# Mutating a minibinder against a Sphingosinicella ChrR-like cupin

The target, a ChrR-like cupin domain-containing protein from Sphingosinicella: MIDEHLITPSEMKWAPMTEGIDVCLLYSSAETGRWTVLFRAQPGSFFGPHRHLGAGEYYVIKGRMCYRMGEAAAGTYGYEPLDVVHDYTNFPEYTELLFTNFGPIAFLDDKGDVASILDHKLLEDMTATAV

The starting 93-residue minibinder: QSIRDLIADLARIFKRRNPRRMVSDFARVFRRYNLPKFSREFRKLVRALLKLLYRLLFAGGGPNSPRNRRLRRQYARIYRRVMRALWRLLRRQ

A model of the two together, with the target as the first chain:
């Protein structure tokens, strides 16, 4: 079952995620585990090490994102395959990006073990608490 | 949806040690109690709690890291302010 979905800027709910980074859930599916978000990242912010437990796609709307593959400036599309591991993803300037993942992302601790899971259900819960 | 029930539900969340389960419980509370009807100051305290929870959830490292210990102390301080605010509201009823 596929439902049409529209979300306008006035309907967007932003939740803090990690220091300097906010997330806005645009669409999620419990059936497939996919989710689509906007990230907005302040200069100097970063995501720590993580593994994709589903393939991801992104498009940089504004700013730039720096990681293992290099620099992704505004207008860049990137594909992140299942099971790829990134060390750090850095935002040297204010950045907005559209990101879709087809499954969870595992954030890793200093030993490389799973410390937390970002999935559709967590994003739904974070959105429900966005005030 | 009494203030007494809200106090009990929040106290249950505080007893958990798993940040992911705490976020799930907060989502349930937000759905049940329509928290936007509460005062602006109360909502600011709740937002501060959630921000610290999310930082714990995405911080990495174990519970013994200095950063995570600091975040848990900050969480406990703000939690106590939330509970005091709720107890004051209960007394006014």

The site combined the target's C-terminal helix and tail (K121 to V131) with strand and loop residues P16 to E19, F107 and S116 to D119. The binder's helix 2 faced the target's helix and tail, while helix 3 also reached the strands.

Nothing here was measured: all structures and effects are predictions. Each variant was compared with the parent, meaning the best design up to that point.

## Y54->M and A59->E

In the model, Y54->M with A59->E appeared to boost binding, and this became the parent. On helix 3, Y54 had touched target P16 and M126 and hydrogen-bonded to T129. Methionine gave up that bond and lay against M17 and M126, plausibly a good setting for a flexible, greasy side chain. A59 had made no steady contact, whereas E59 reached target T18 and bonded to the E19 backbone, despite the like charge nearby. Either mutation could have supplied the gain.

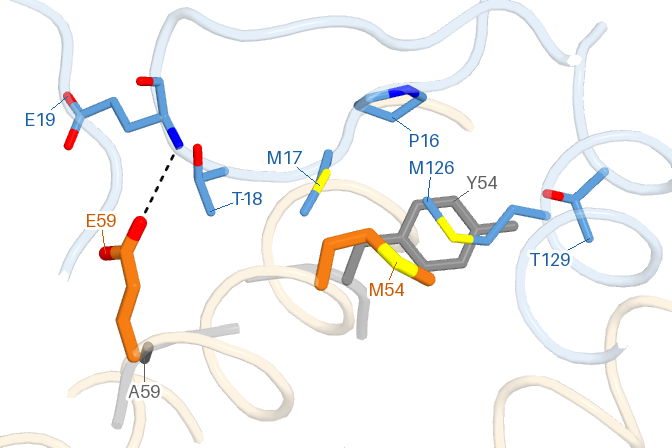
Y54->M and A59->E near target P16 to E19, M126 and T129, with old side chains gray, new ones orange and target residues blue. Here and below, any dashes link polar atoms that lie close in one sampled model; only those that persist from model to model count as bonds in the text.

## F26->L and F30->R

The predicted binding call for F26->L with F30->R was a large loss, with no reliable docking. On helix 2, F26 had only grazed target T129, while F30 had covered A128, T129 and V131. Removing both rings may have stripped too much nonpolar surface from beside the target's tail.

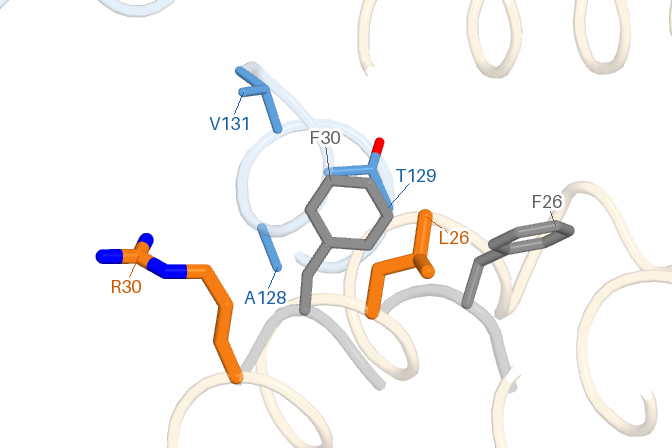
F30->R and F26->L overlaid on the parent's pose, by target A128, T129 and V131.

## R31->L, L50->G and F58->W

With R31->L, L50->G and F58->W, modelled binding suffered badly, and no dependable complex emerged. R31 had formed a salt bridge with target D125, L50 had rested on T129, and F58 had nestled among M17, T18, F107, L118 and L122. Lost charge, a helix-loosening glycine and a bulkier ring were all possible causes.

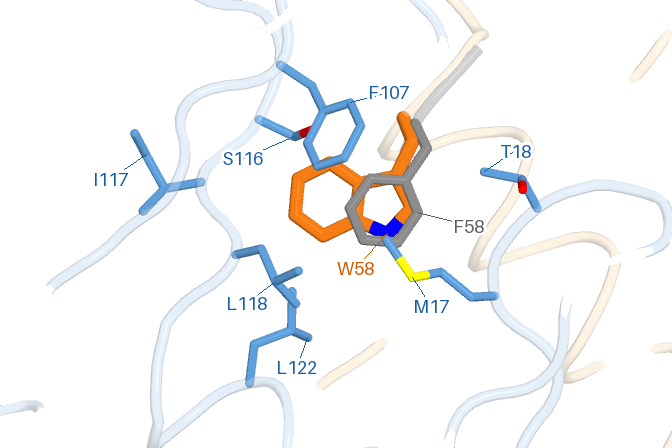
F58->W overlaid on the parent's pose, among target M17, F107, L118 and L122.

## A27->Y and F58->L

Predicted affinity after A27->Y and F58->L stood far below the parent's, and the placement was uncertain. A27 on helix 2 had sat against target D125, where tyrosine might not fit. Leucine at 58 stayed hydrophobic but offered less surface to fill the target pocket.

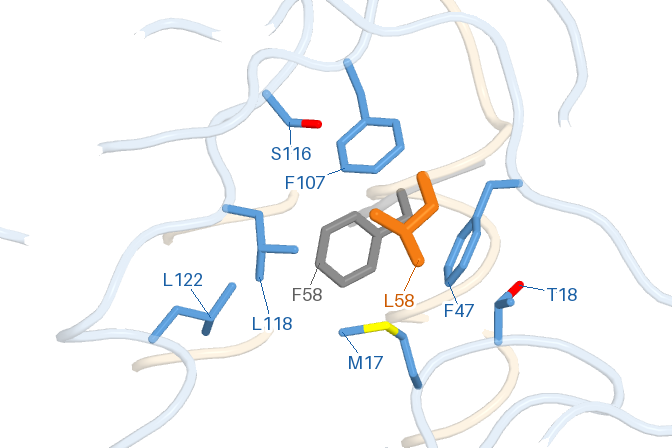
F58->L near target M17, F107, L118 and L122.

## R20->K, R31->K and I78->V

The combination of R20->K, R31->K and I78->V appeared to compromise binding severely, leaving no trustworthy model of the complex. Both helix 2 arginines had paired with target D125. Lysine keeps the charge but has fewer hydrogen-bond donors, which may have mattered when both changed together. I78, on helix 4, had no steady target contact.

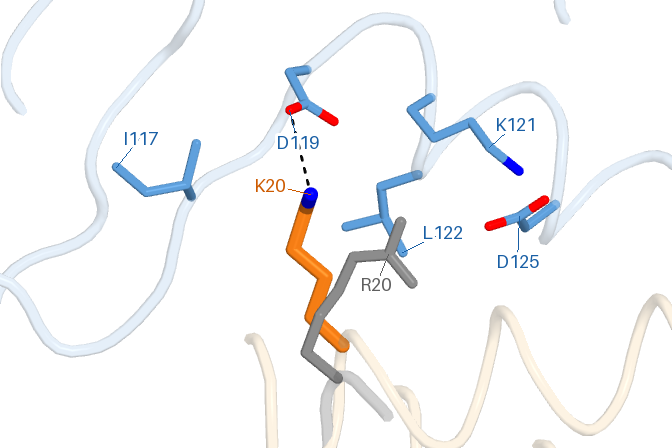
R20->K near target D119, L122 and D125.

## V23->Y and E59->Q

The computed call for V23->Y with E59->Q was a loss. On helix 2, V23 had touched target L122; tyrosine added D125, M126 and a hydrogen bond to T129. Q59 kept glutamate's contacts without its charge. However, binder R31 lost its salt bridge to D125 and R47 its bond to the V131 backbone, so the larger ring may have nudged the binder out of position.

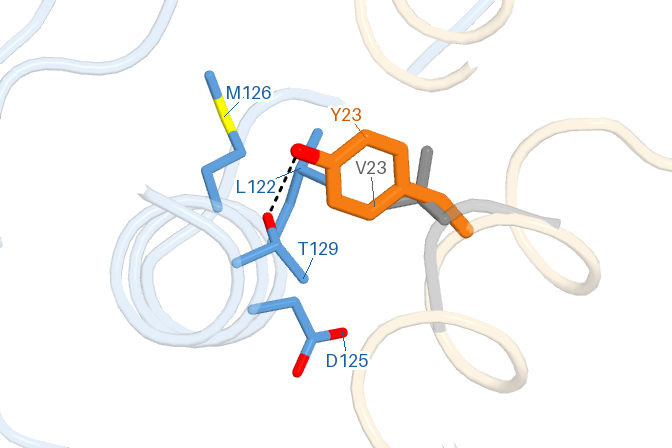
V23->Y beside target L122, D125, M126 and T129.

## R31->E and F58->V

As for R31->E with F58->V, predicted binding fell sharply and no clear docking remained. Glutamate put a negative charge where arginine had paired with target D125. Valine, small and poorly suited to helices, probably also left much of the F58 pocket empty.

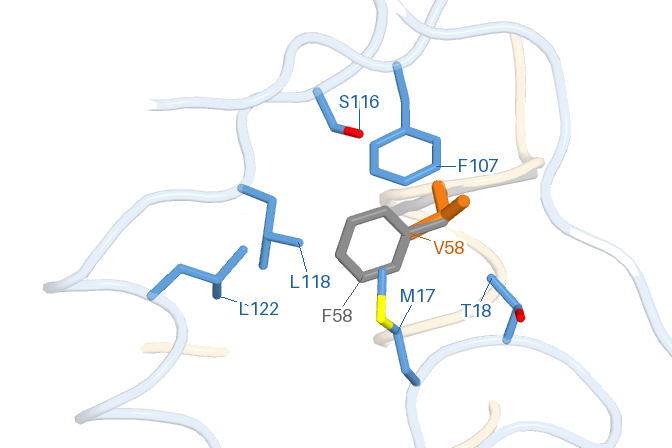
F58->V overlaid on the parent's pose, among target M17, F107, L118 and L122.

## A27->Y and R31->W

Expected affinity after A27->Y and R31->W was far below the parent's, with the binding position unresolved. Two large rings replaced an alanine touching target D125 and an arginine touching D125 and A128. Crowding against the target helix seemed a likely cause.

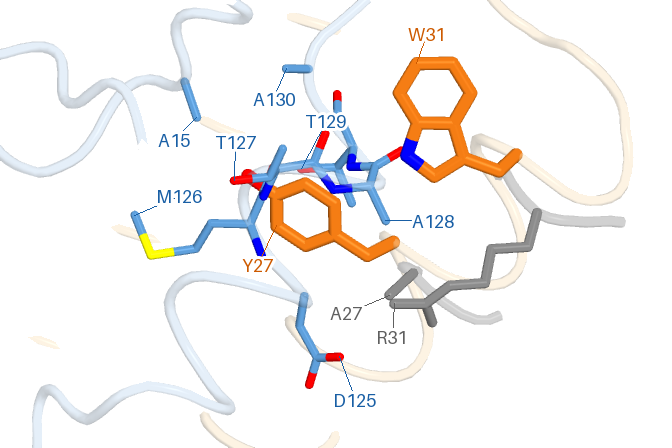
R31->W and A27->Y overlaid on the parent's pose, along target D125 to A130.

## F58->Y and E59->Q

In the prediction, F58->Y with E59->Q weakened binding greatly and gave no credible pose. Q59 had already kept its contacts with target T18 and E19 in another variant, so suspicion fell on tyrosine, whose hydroxyl may be costly to bury near target F107 and L118.

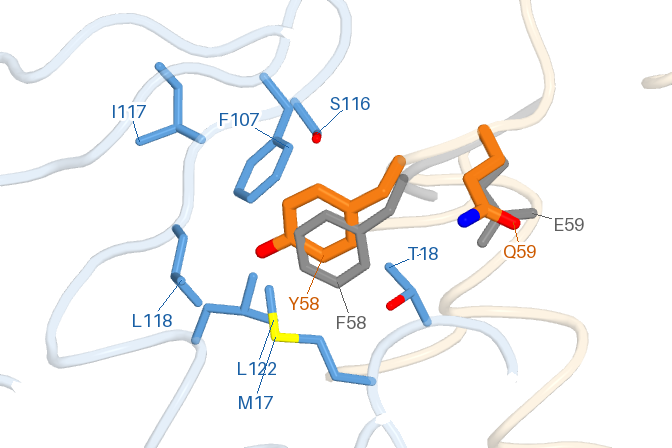
F58->Y and E59->Q overlaid on the parent's pose, near target M17, T18, F107 and L118.

## R20->G and F30->H

The modelled verdict on R20->G with F30->H was a large loss, without a reliable docking. Glycine removed the side chain that had met target L122 and D125, and may have loosened helix 2. Histidine put a smaller, polar ring where F30 had covered the target's tail.

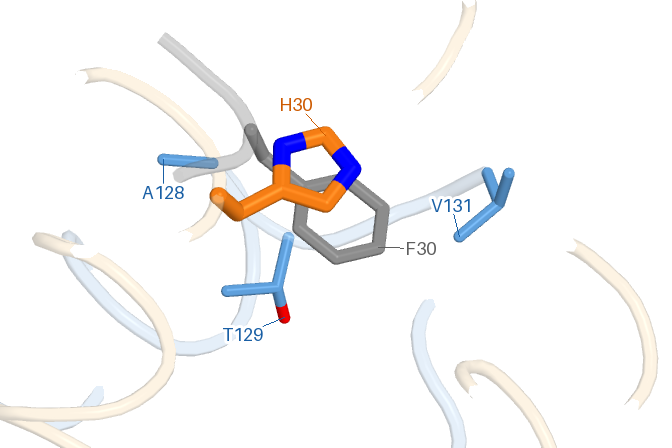
F30->H by target A128, T129 and V131.

## S24->H, R31->K and P36->V

With S24->H, R31->K and P36->V, predicted binding improved, giving a new parent. On helix 2, S24 had only brushed target D125, but histidine lay against it and formed a hydrogen bond. K31 lost arginine's salt bridge and merely grazed A128, while loop residue 36 lost its faint contact with V131. Binder R20 moved from D125 to a salt bridge with D119 and a bond to the I117 backbone. Histidine perhaps freed R20 by taking over D125, though no variant tested it alone.

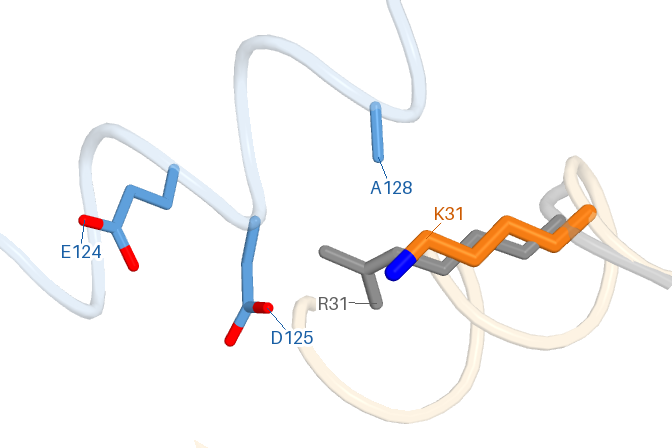
R31->K near target E124, D125 and A128.

## R12->A and L50->V

Computed affinity after R12->A and L50->V stood above the parent's, and both were kept. Position 12, on helix 1, had no steady target contact either way. V50 rested on target T129 as leucine had, and binder V23 lost its contact with M126. The contacts did not explain the gain.

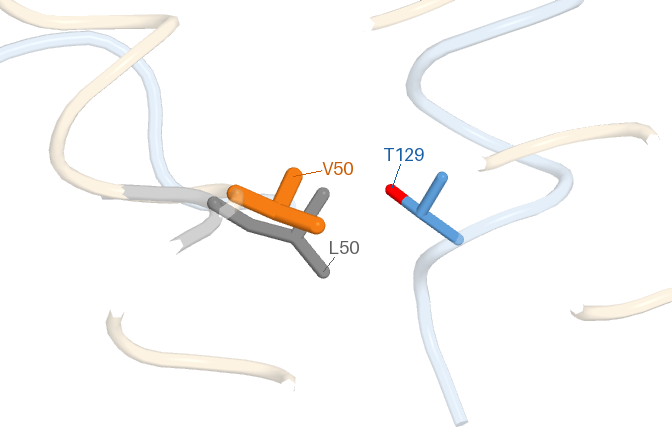
L50->V beside target T129.

## R47->K and E59->A

R47->K with E59->A appeared neutral for binding in the model, so the parent stayed. On helix 3, R47 had scarcely reached target V131, whereas lysine lay against it and bonded to its backbone. Alanine gave up the E59 contacts with target T18 and E19, while binder R67 gained a salt bridge to E19. These changes may have cancelled out.

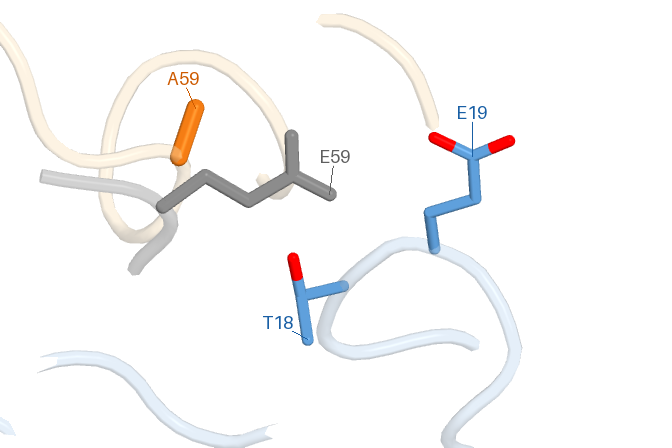
E59->A near target T18 and E19.

## V23->R, V50->H and E59->V

The predicted call for V23->R, V50->H and E59->V was a large loss, with no settled pose. V23 had fitted against target L122 and D125, and V50 against T129, so larger polar residues may have crowded both spots. Valine at 59 also could not hydrogen-bond to the target's E19 backbone as glutamate had.

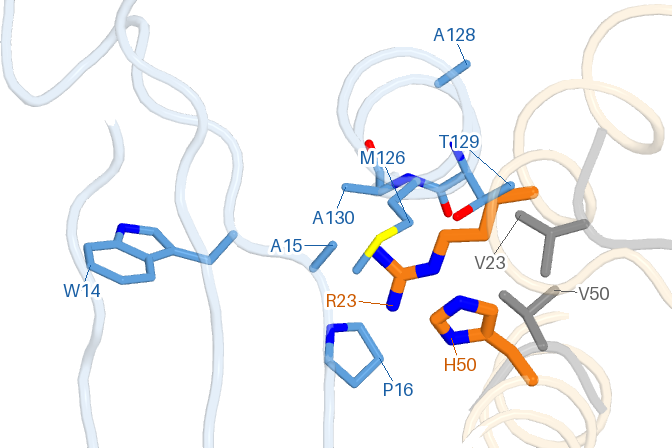
V23->R and V50->H overlaid on the parent's pose, near target P16, M126 and T129.

## K31->Q and I78->V

Under K31->Q and I78->V, modelled binding suffered heavily and the docking became unreliable. K31 had only grazed target A128 and I78 had no steady contact, so the contacts offered little explanation. Lost positive charge or altered packing within the binder might have contributed; both variants carrying I78->V fared very poorly.

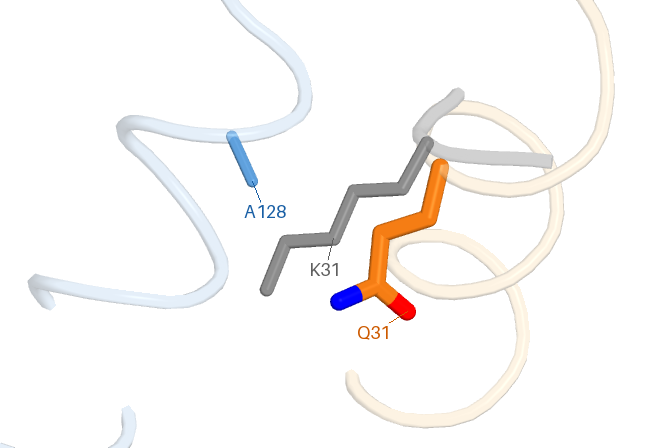
K31->Q near target A128.

## F26->L and F58->W

Predicted affinity after F26->L and F58->W stood far below the parent's. L26 made fuller contact with target T129 than phenylalanine had. W58 still reached the target pocket, gaining S116 but losing T18 and M126. Binder L57 lost its backbone hydrogen bond to S116, M54 left M17, and V23 left L122. The bigger ring may have pried the interface apart, although F26->L could share the blame.

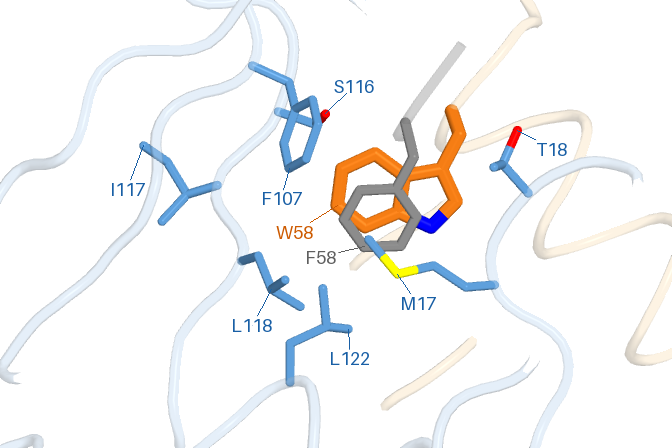
F58->W among target M17, F107, S116, L118 and L122.

## F30->K and L52->V

F30->K with L52->V appeared to strengthen binding in the model, and both were kept. F30 had lain on target T129 and V131. Lysine kept the V131 contact and hydrogen-bonded to the backbones of A128 and A130, whose carbonyls near a helix end should suit an amine. Position 52, on helix 3, had no steady contact before or after. Arginine and histidine at 30 had fared badly, but with other mutations and an earlier parent, so a specific preference for lysine remained uncertain.

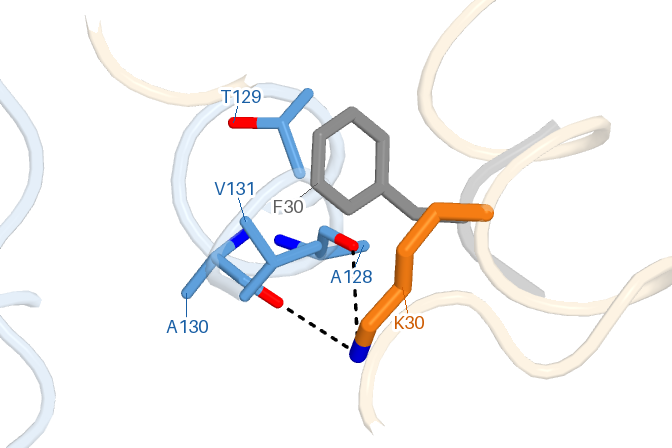
F30->K by target A128, T129, A130 and V131.

## The resulting design

That variant was the best overall, predicted to bind far better than the start through a confidently modelled interface. It carried R12->A, S24->H, F30->K, R31->K, P36->V, L50->V, L52->V, Y54->M and A59->E.

Its sequence: QSIRDLIADLAAIFKRRNPRRMVHDFARVKKRYNLVKFSREFRKLVRALVKVLMRLLFEGGGPNSPRNRRLRRQYARIYRRVMRALWRLLRRQ

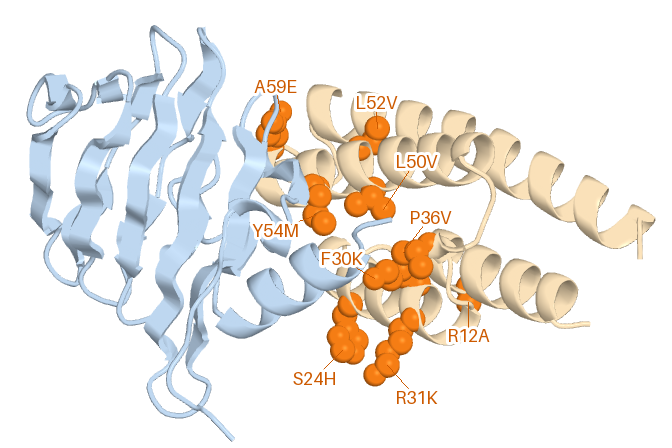
The whole final complex, with the target pale blue, the binder pale orange and side chains that differ from the start as orange spheres.

## What this target wants from a binder

The predictions favored phenylalanine at binder position 58, in the pocket lined by target M17, F107, L118, L122 and M126. Every variant replacing it did far worse, though each carried other mutations. Beside it, they favored flexible, nonpolar M54 and kept L57 with its backbone bond to target S116.

Along the target helix, the models favored small residues at binder 23, 27 and 50, surrounded by polar partners: R20 for target D119 and the I117 backbone, H24 for D125, and K30 for the tail's backbone. Binder E59 supplied a bond to the target's E19 backbone, but seemed replaceable when contacts were gained elsewhere.

The predictions argued against bulk at 23, 27 and 50, glycine in the interface helices, and changes to F26 or I78. Those warnings all came from combined mutations, so they are firmer for the combinations than for any single residue.